# Editing a minibinder against YgiN

The target is the quinol monooxygenase YgiN from Rhodococcus: MVRELAQIDVDAGTADSFEAAVGRAVALFDATAGCTGIRLYRSVEVPNRYWLVVEWGTIDQHTEFRNSPTFGHWRVLVGEFFAASPVVEHLDQVVLGF

The starting binder has 90 residues: QYTEEETQFFDNLDTAVEAYEARMELERQSGGFLGVAEEVLEEIEELQQQLREAGQEIGMDPETLEAGLRYLSRFKAKVERQRAAAAAAQ

The two are predicted to dock like this:
Amino acid sequence: MVRELAQIDVDAGTADSFEAAVGRAVALFDATAGCTGIRLYRSVEVPNRYWLVVEWGTIDQHTEFRNSPTFGHWRVLVGEFFAASPVVEHLDQVVLGF
Amino acid sequence: QYTEEETQFFDNLDTAVEAYEARMELERQSGGFLGVAEEVLEEIEELQQQLREAGQEIGMDPETLEAGLRYLSRFKAKVERQRAAAAAAQ
């Protein structure tokens, strides 16, 4: 299992619209093979900053999504709000807490 | 749920926008941004007109068509802001 972590900064004044758009996009991830979770977090400290966490069964499944029409659809739903290109990392879990 | 046709339609628009962004970024590196941004704005308007005509001809779902046109309008507005900012820095 791999977690994709994306830092997303949105244009000022668009935060509510961006959150609604991500809500509509959940269905795309729910329908995507290998996607086992999606969570959007708003930064408490930095206005208009979000962190998106997406769970993938394998890196290959993430790569297949990234190269699919579904990824393009995702960008149409949410991409207008980006103030800058998202900064993305892929994370392995090394400590299982609670 | 989204249909495959809706997903493909929006992916096609995303692909077009990615190509516009790549052209503009290349010219930003070479100093041609103002010119290419003006070309891109004209091409977006032409694409929007083509979508209106084609969508009406094939009876496309009006809400899907309008969402696509709105997406292009928002991208066009982004390019306009970038062009205005670049022009002001002269």

The site is a helical surface of YgiN where nonpolar Leu28, Pro69 and Val76 lie alongside Gly72, His73 and the charged Arg75 and Glu80. The binder meets it with an N-terminal loop and helices 1 and 3. All structures and changes in binding here come from computation, not experiment. Each round is compared with the parent, the best design so far.

## Round 1: Thr64Leu

Binder Thr64, in helix 3, has no steady contact with the target. The variant ranks far worse and cannot be placed reliably on YgiN. The contacts do not explain why.

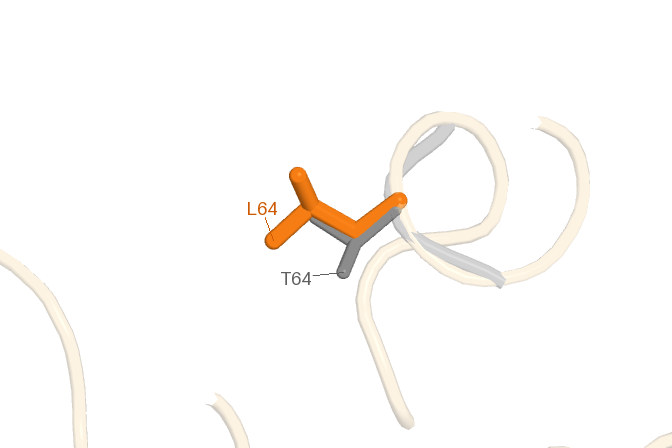
Thr64Leu overlaid on the parent's pose, with the old side chain gray and the new orange; target residues, blue elsewhere, are too distant to draw. Each close-up shows one of several predicted models, with close polar atoms joined by dashes; the description keeps to bonds found in a majority of the models.

## Round 2: Thr7Tyr/Phe10Tyr/Asp11Arg/Asp14Gln

These helix 1 residues cover target Pro69, Gly72, His73 and Val76, and binder Asp14 forms a salt bridge with target Arg75. The result ranks worse, with an uncertain binding position. Losing the bridge while adding positive charge may contribute, but no edit is isolated.

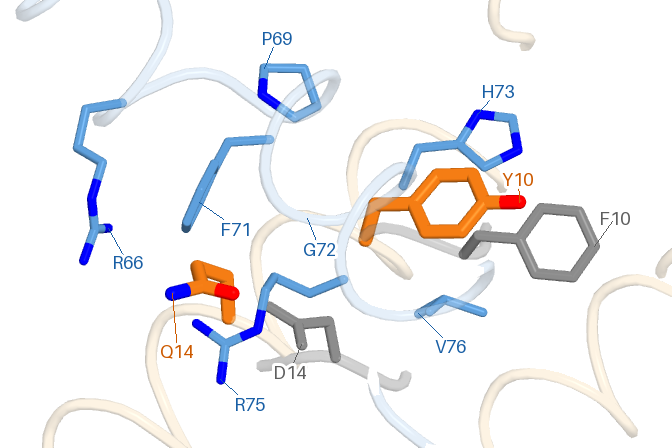
Phe10Tyr and Asp14Gln with target residues including His73, Arg75 and Val76.

## Round 3: Asp11Tyr/Tyr71Ile

Binder Asp11 lies against target Pro69 and Gly72, while Tyr71 in helix 3 meets target Val76. This pair ranks far worse, and no dependable complex emerges. A ring at position 11 may crowd the target's backbone, or isoleucine may fill Tyr71's place poorly.

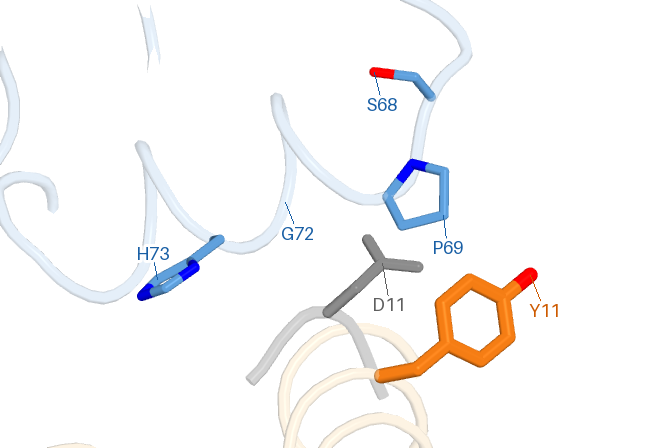
Asp11Tyr overlaid on the parent's pose, beside target Pro69, Gly72 and His73.

## Round 4: Tyr2Phe/Gln8Glu/Phe10Leu/Arg74Ser

In the binder's loop, Tyr2 hydrogen-bonds to the backbone of target Arg24 and touches Ala27, Leu28 and His73. Binder Gln8 grazes target Pro69, Phe10 covers target His73 and Val76, and Arg74 forms a salt bridge with target Glu80. The combination ranks far better and becomes the parent.

Phe2 now rests against target Leu28, His73 and Leu77, while Glu8 makes no steady contact. Leu10 keeps its predecessor's partners, and Ser74 touches Glu80 without a salt bridge. Binder Leu13 gains contact with target Val76, and Tyr71 hydrogen-bonds to target Arg75. Dropping the hydroxyl may suit the leucines around position 2, and a smaller residue 10 may let the helices settle closer, though neither can be credited alone.

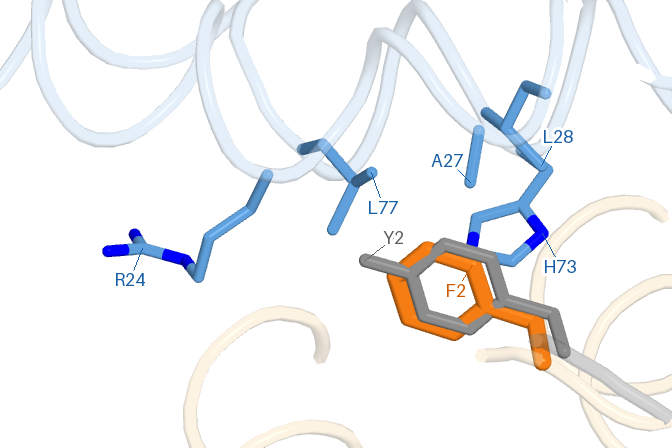
Tyr2Phe with target Arg24, Ala27, Leu28, His73 and Leu77.

## Round 5: Thr7Phe/Leu10Phe/Asp11Arg/Phe33Asn

Binder Thr7 hydrogen-bonds to target His73, Leu10 and Asp11 touch the same stretch of helix, and Phe33 in helix 2 has no steady partner. The design ranks far worse, its placement unresolved. Larger side chains along helix 1 may overfill the interface, and phenylalanine cannot keep threonine's hydrogen bond.

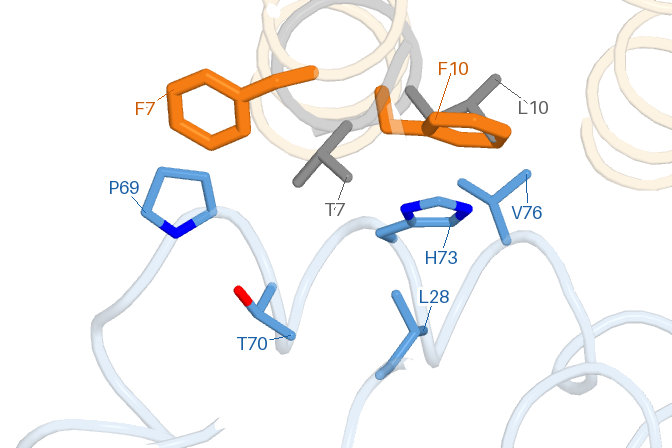
Thr7Phe and Leu10Phe overlaid on the parent's pose, near target Pro69, His73 and Val76.

## Round 6: Leu10Met/Leu13Ser/Asp14Glu/Arg70Met

Both binder leucines touch target Val76, while Asp14 and Arg70 form salt bridges with target Arg75 and Glu80, respectively. These edits rank far worse and yield no trustworthy arrangement. Less nonpolar cover for Val76 and the loss of Arg70's charge are plausible causes.

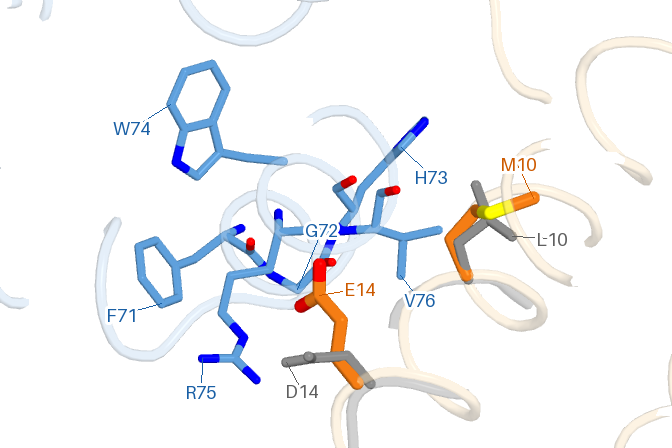
Asp14Glu and Leu10Met overlaid on the parent's pose, near target His73, Arg75 and Val76.

## Round 7: Phe2Ser/Glu21Tyr

Binder Phe2 sits against target Leu28, His73 and Leu77, whereas Glu21 only brushes target Arg75. The variant ranks far worse. Neither new residue holds a contact, and the links from binder Leu13 to Val76 and from Tyr71 to Arg75 disappear. The ring at position 2 probably helps seat the whole binder.

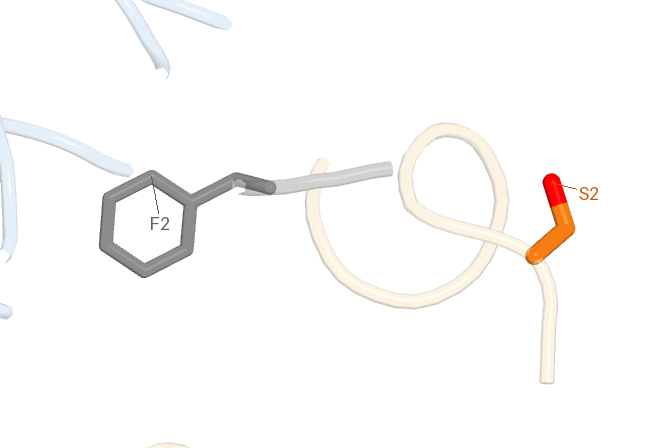
Phe2Ser with the parent overlaid on the new pose and no target residue near enough to draw.

## Round 8: Phe2Leu/Leu10Ser/Ala67Lys/Tyr71Phe

Binder Phe2 and Leu10 share target His73, Ala67 skims target Val76 and Leu77, and Tyr71 hydrogen-bonds to target Arg75. Together the edits rank far worse, leaving the binding mode unclear. Serine and lysine likely suit the nonpolar surface around Val76 poorly.

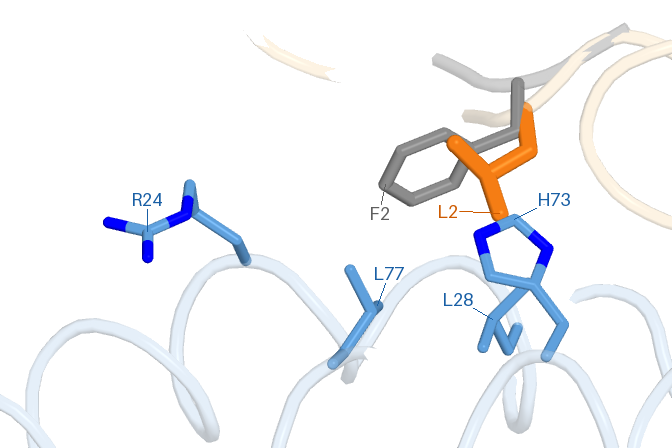
Phe2Leu overlaid on the parent's pose, with target Arg24, Leu28, His73 and Leu77.

## Round 9: Tyr71Val

Besides its hydrogen bond, binder Tyr71 lies across target Arg75, Val76 and Gly79. On its own, this edit ranks far worse. No reliable complex is predicted, presumably because short, branched valine cannot span the surface that the ring covers.

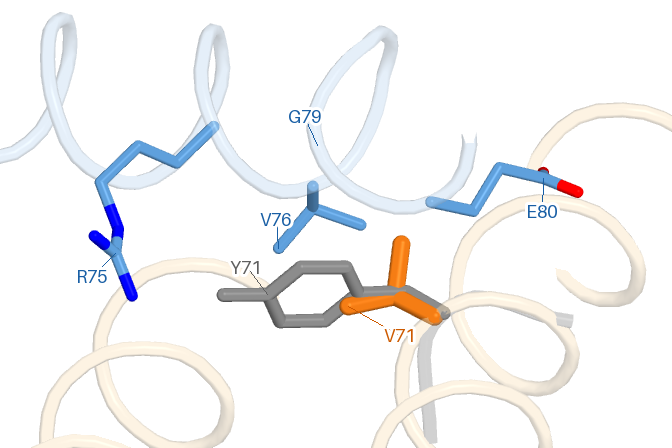
Tyr71Val overlaid on the parent's pose, with target Arg75, Val76, Gly79 and Glu80.

## Round 10: Leu10Gly/Leu13Lys/Asp14Glu/Glu21Ile

The binder's leucines cover target Val76, while Asp14 pairs with target Arg75 and Glu21 grazes it. The set ranks far worse, with no settled placement. As in round 6, removing nonpolar contact from Val76 is a likely cost, and glycine may also loosen helix 1.

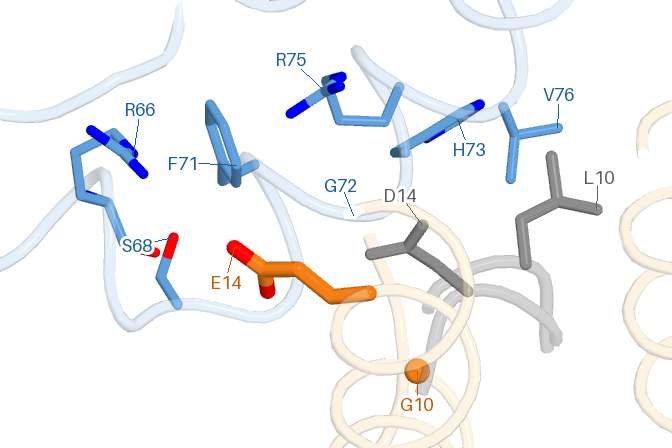
Asp14Glu and Leu10Gly with target residues including His73, Arg75 and Val76.

## Round 11: Asp11Gly/Asp14Tyr

Binder Asp11 touches target Pro69 and Gly72, and Asp14 meets Gly72 and forms the salt bridge to Arg75. The pair ranks better and is carried forward.

Tyr14 lies against target Phe71, Gly72 and Arg75, while Gly11 makes only glancing contact. Binder Phe2 gains target Ala27 and Thr7 gains target Thr70, although Leu13 leaves Val76 and Tyr71 leaves Arg75. Because Gly72 has no side chain, it may offer a flat bed for the ring, with Gly11 allowing a close approach. The two contributions cannot be separated.

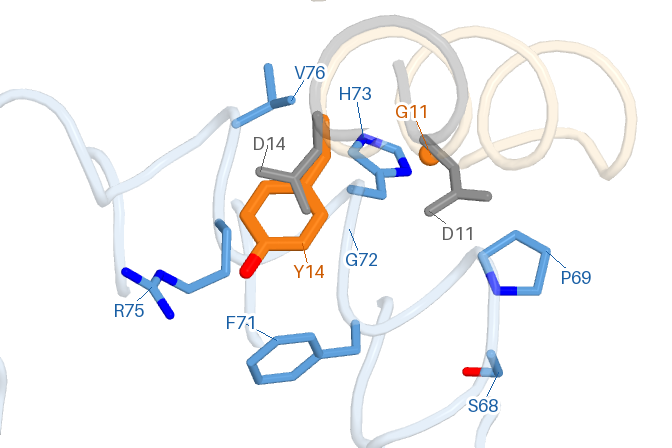
Asp14Tyr and Asp11Gly with target residues including Pro69, Phe71, Gly72 and Arg75.

## Round 12: Thr64Leu

In this parent, binder Thr64 lightly touches target His73. The edit ranks better, giving a new parent.

Leu64 brushes target His73 and Leu77, and binder Leu13, Tyr71 and Ser74 pick up contacts with target Val76, Gly79 and Glu80, respectively. The same edit ranks far worse in round 1, so context matters. The intervening edits may have brought position 64 near enough for a longer nonpolar side chain to help.

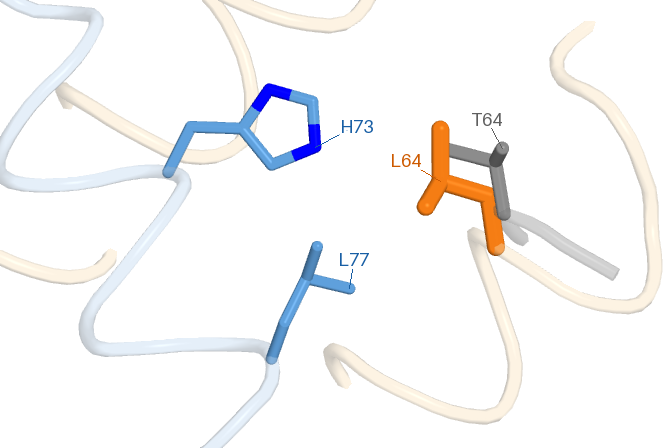
Thr64Leu with target His73 and Leu77.

## Round 13: Glu8Phe/Arg70His

Binder Glu8 skims target Pro69, and Arg70 forms a salt bridge with target Glu80. The result ranks far worse. Phe8 stays marginal, His70 hydrogen-bonds to Glu80, and the gains made by Leu13, Tyr71 and Ser74 in round 12 vanish. Histidine, shorter and mostly neutral, probably cannot stand in for arginine.

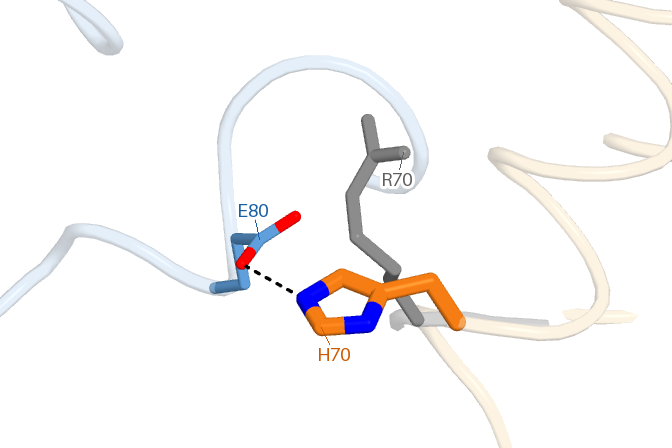
Arg70His with target Glu80.

## Round 14: Thr7Ile/Leu10Tyr/Gly11Arg/Tyr14Gln

This face of helix 1 follows the target from Pro69 to Val76, with binder Thr7 hydrogen-bonded to His73. The variant ranks far worse and cannot be positioned with confidence. Losing that bond, losing the ring at position 14 or adding bulk at 10 and 11 could each be responsible.

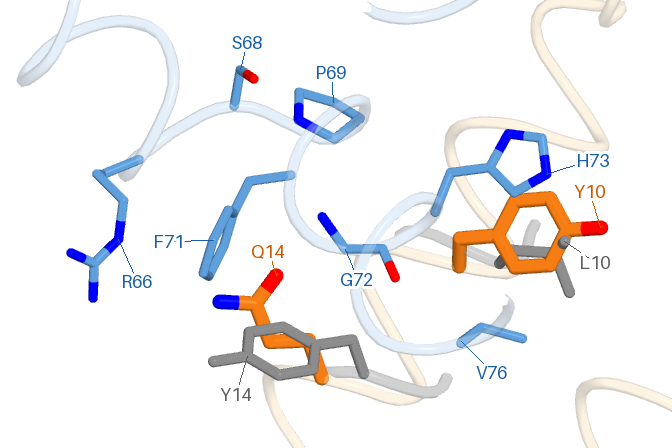
Tyr14Gln and Leu10Tyr with target residues including Phe71, Gly72, His73 and Val76.

## Round 15: Phe2Thr/Gly11Gln/Leu13Val/Gly68Trp

Binder Phe2 contacts target Ala27, Leu28 and His73, and Gly11 sits lightly by target Gly72. Leu13 touches target Val76, which Gly68 just reaches. This design ranks far worse, its geometry uncertain. The loop loses its ring, and side chains replacing the glycines may cause crowding.

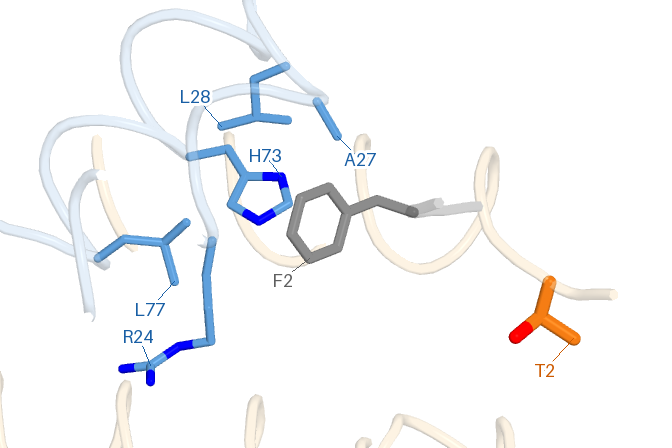
Phe2Thr overlaid on the parent's pose, near target Ala27, Leu28 and His73.

## Round 16: Thr7Asp/Leu64Asn

Binder Thr7 touches target Pro69 and Thr70 and hydrogen-bonds to His73, while Leu64 grazes target His73 and Leu77. The pair ranks far worse.

Asp7 hydrogen-bonds to Thr70 and His73 but no longer lies against Pro69, and Asn64 loses Leu77. Binder Leu13, Arg70 and Tyr71 also lose close contact with target Val76, Glu80 and Gly79, respectively. Added hydrogen bonding apparently does not repay the lost fit.

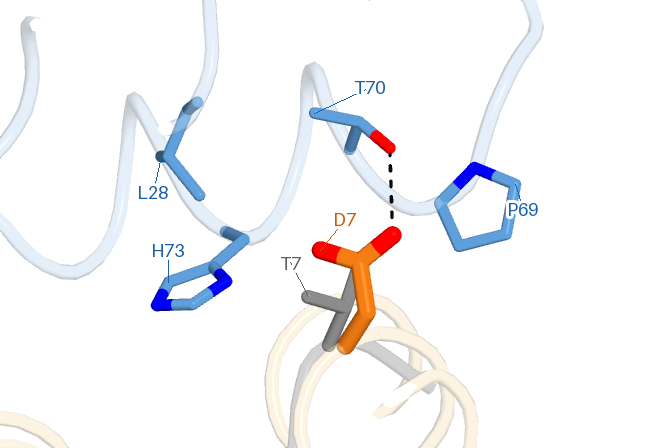
Thr7Asp with target Leu28, Pro69, Thr70 and His73.

## What this target wants

The best design comes from round 12 and carries Tyr2Phe/Gln8Glu/Phe10Leu/Asp11Gly/Asp14Tyr/Thr64Leu/Arg74Ser. It ranks far better than the start, and its interface is predicted with confidence.

Its sequence is: QFTEEETEFLGNLYTAVEAYEARMELERQSGGFLGVAEEVLEEIEELQQQLREAGQEIGMDPELLEAGLRYLSSFKAKVERQRAAAAAAQ

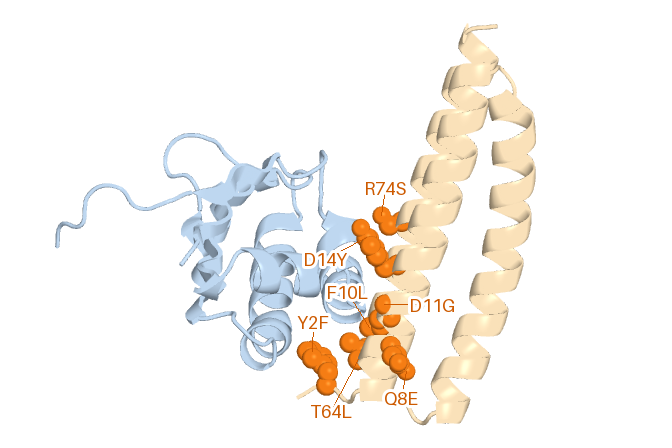
The final complex, with the target pale blue, the binder pale orange and side chains that differ from the start as orange spheres.

In the binder's loop, the predictions favor phenylalanine at position 2, against target Leu28 and His73. Along helix 1, they favor threonine at 7 to hydrogen-bond with His73, leucines at 10 and 13 over Val76, and glycine at 11 together with tyrosine at 14 beside Gly72. In helix 3, they favor arginine at 70 opposite target Glu80, tyrosine at 71 across Val76 and Gly79, and leucine at 64 once the other retained edits are present.

The predictions argue against bulk at binder positions 7 and 11, polar replacements for the nonpolar residues at 2, 10 and 13, and short, branched side chains at 71. Most of these preferences are inferred from combined edits, since only positions 64 and 71 are tested alone.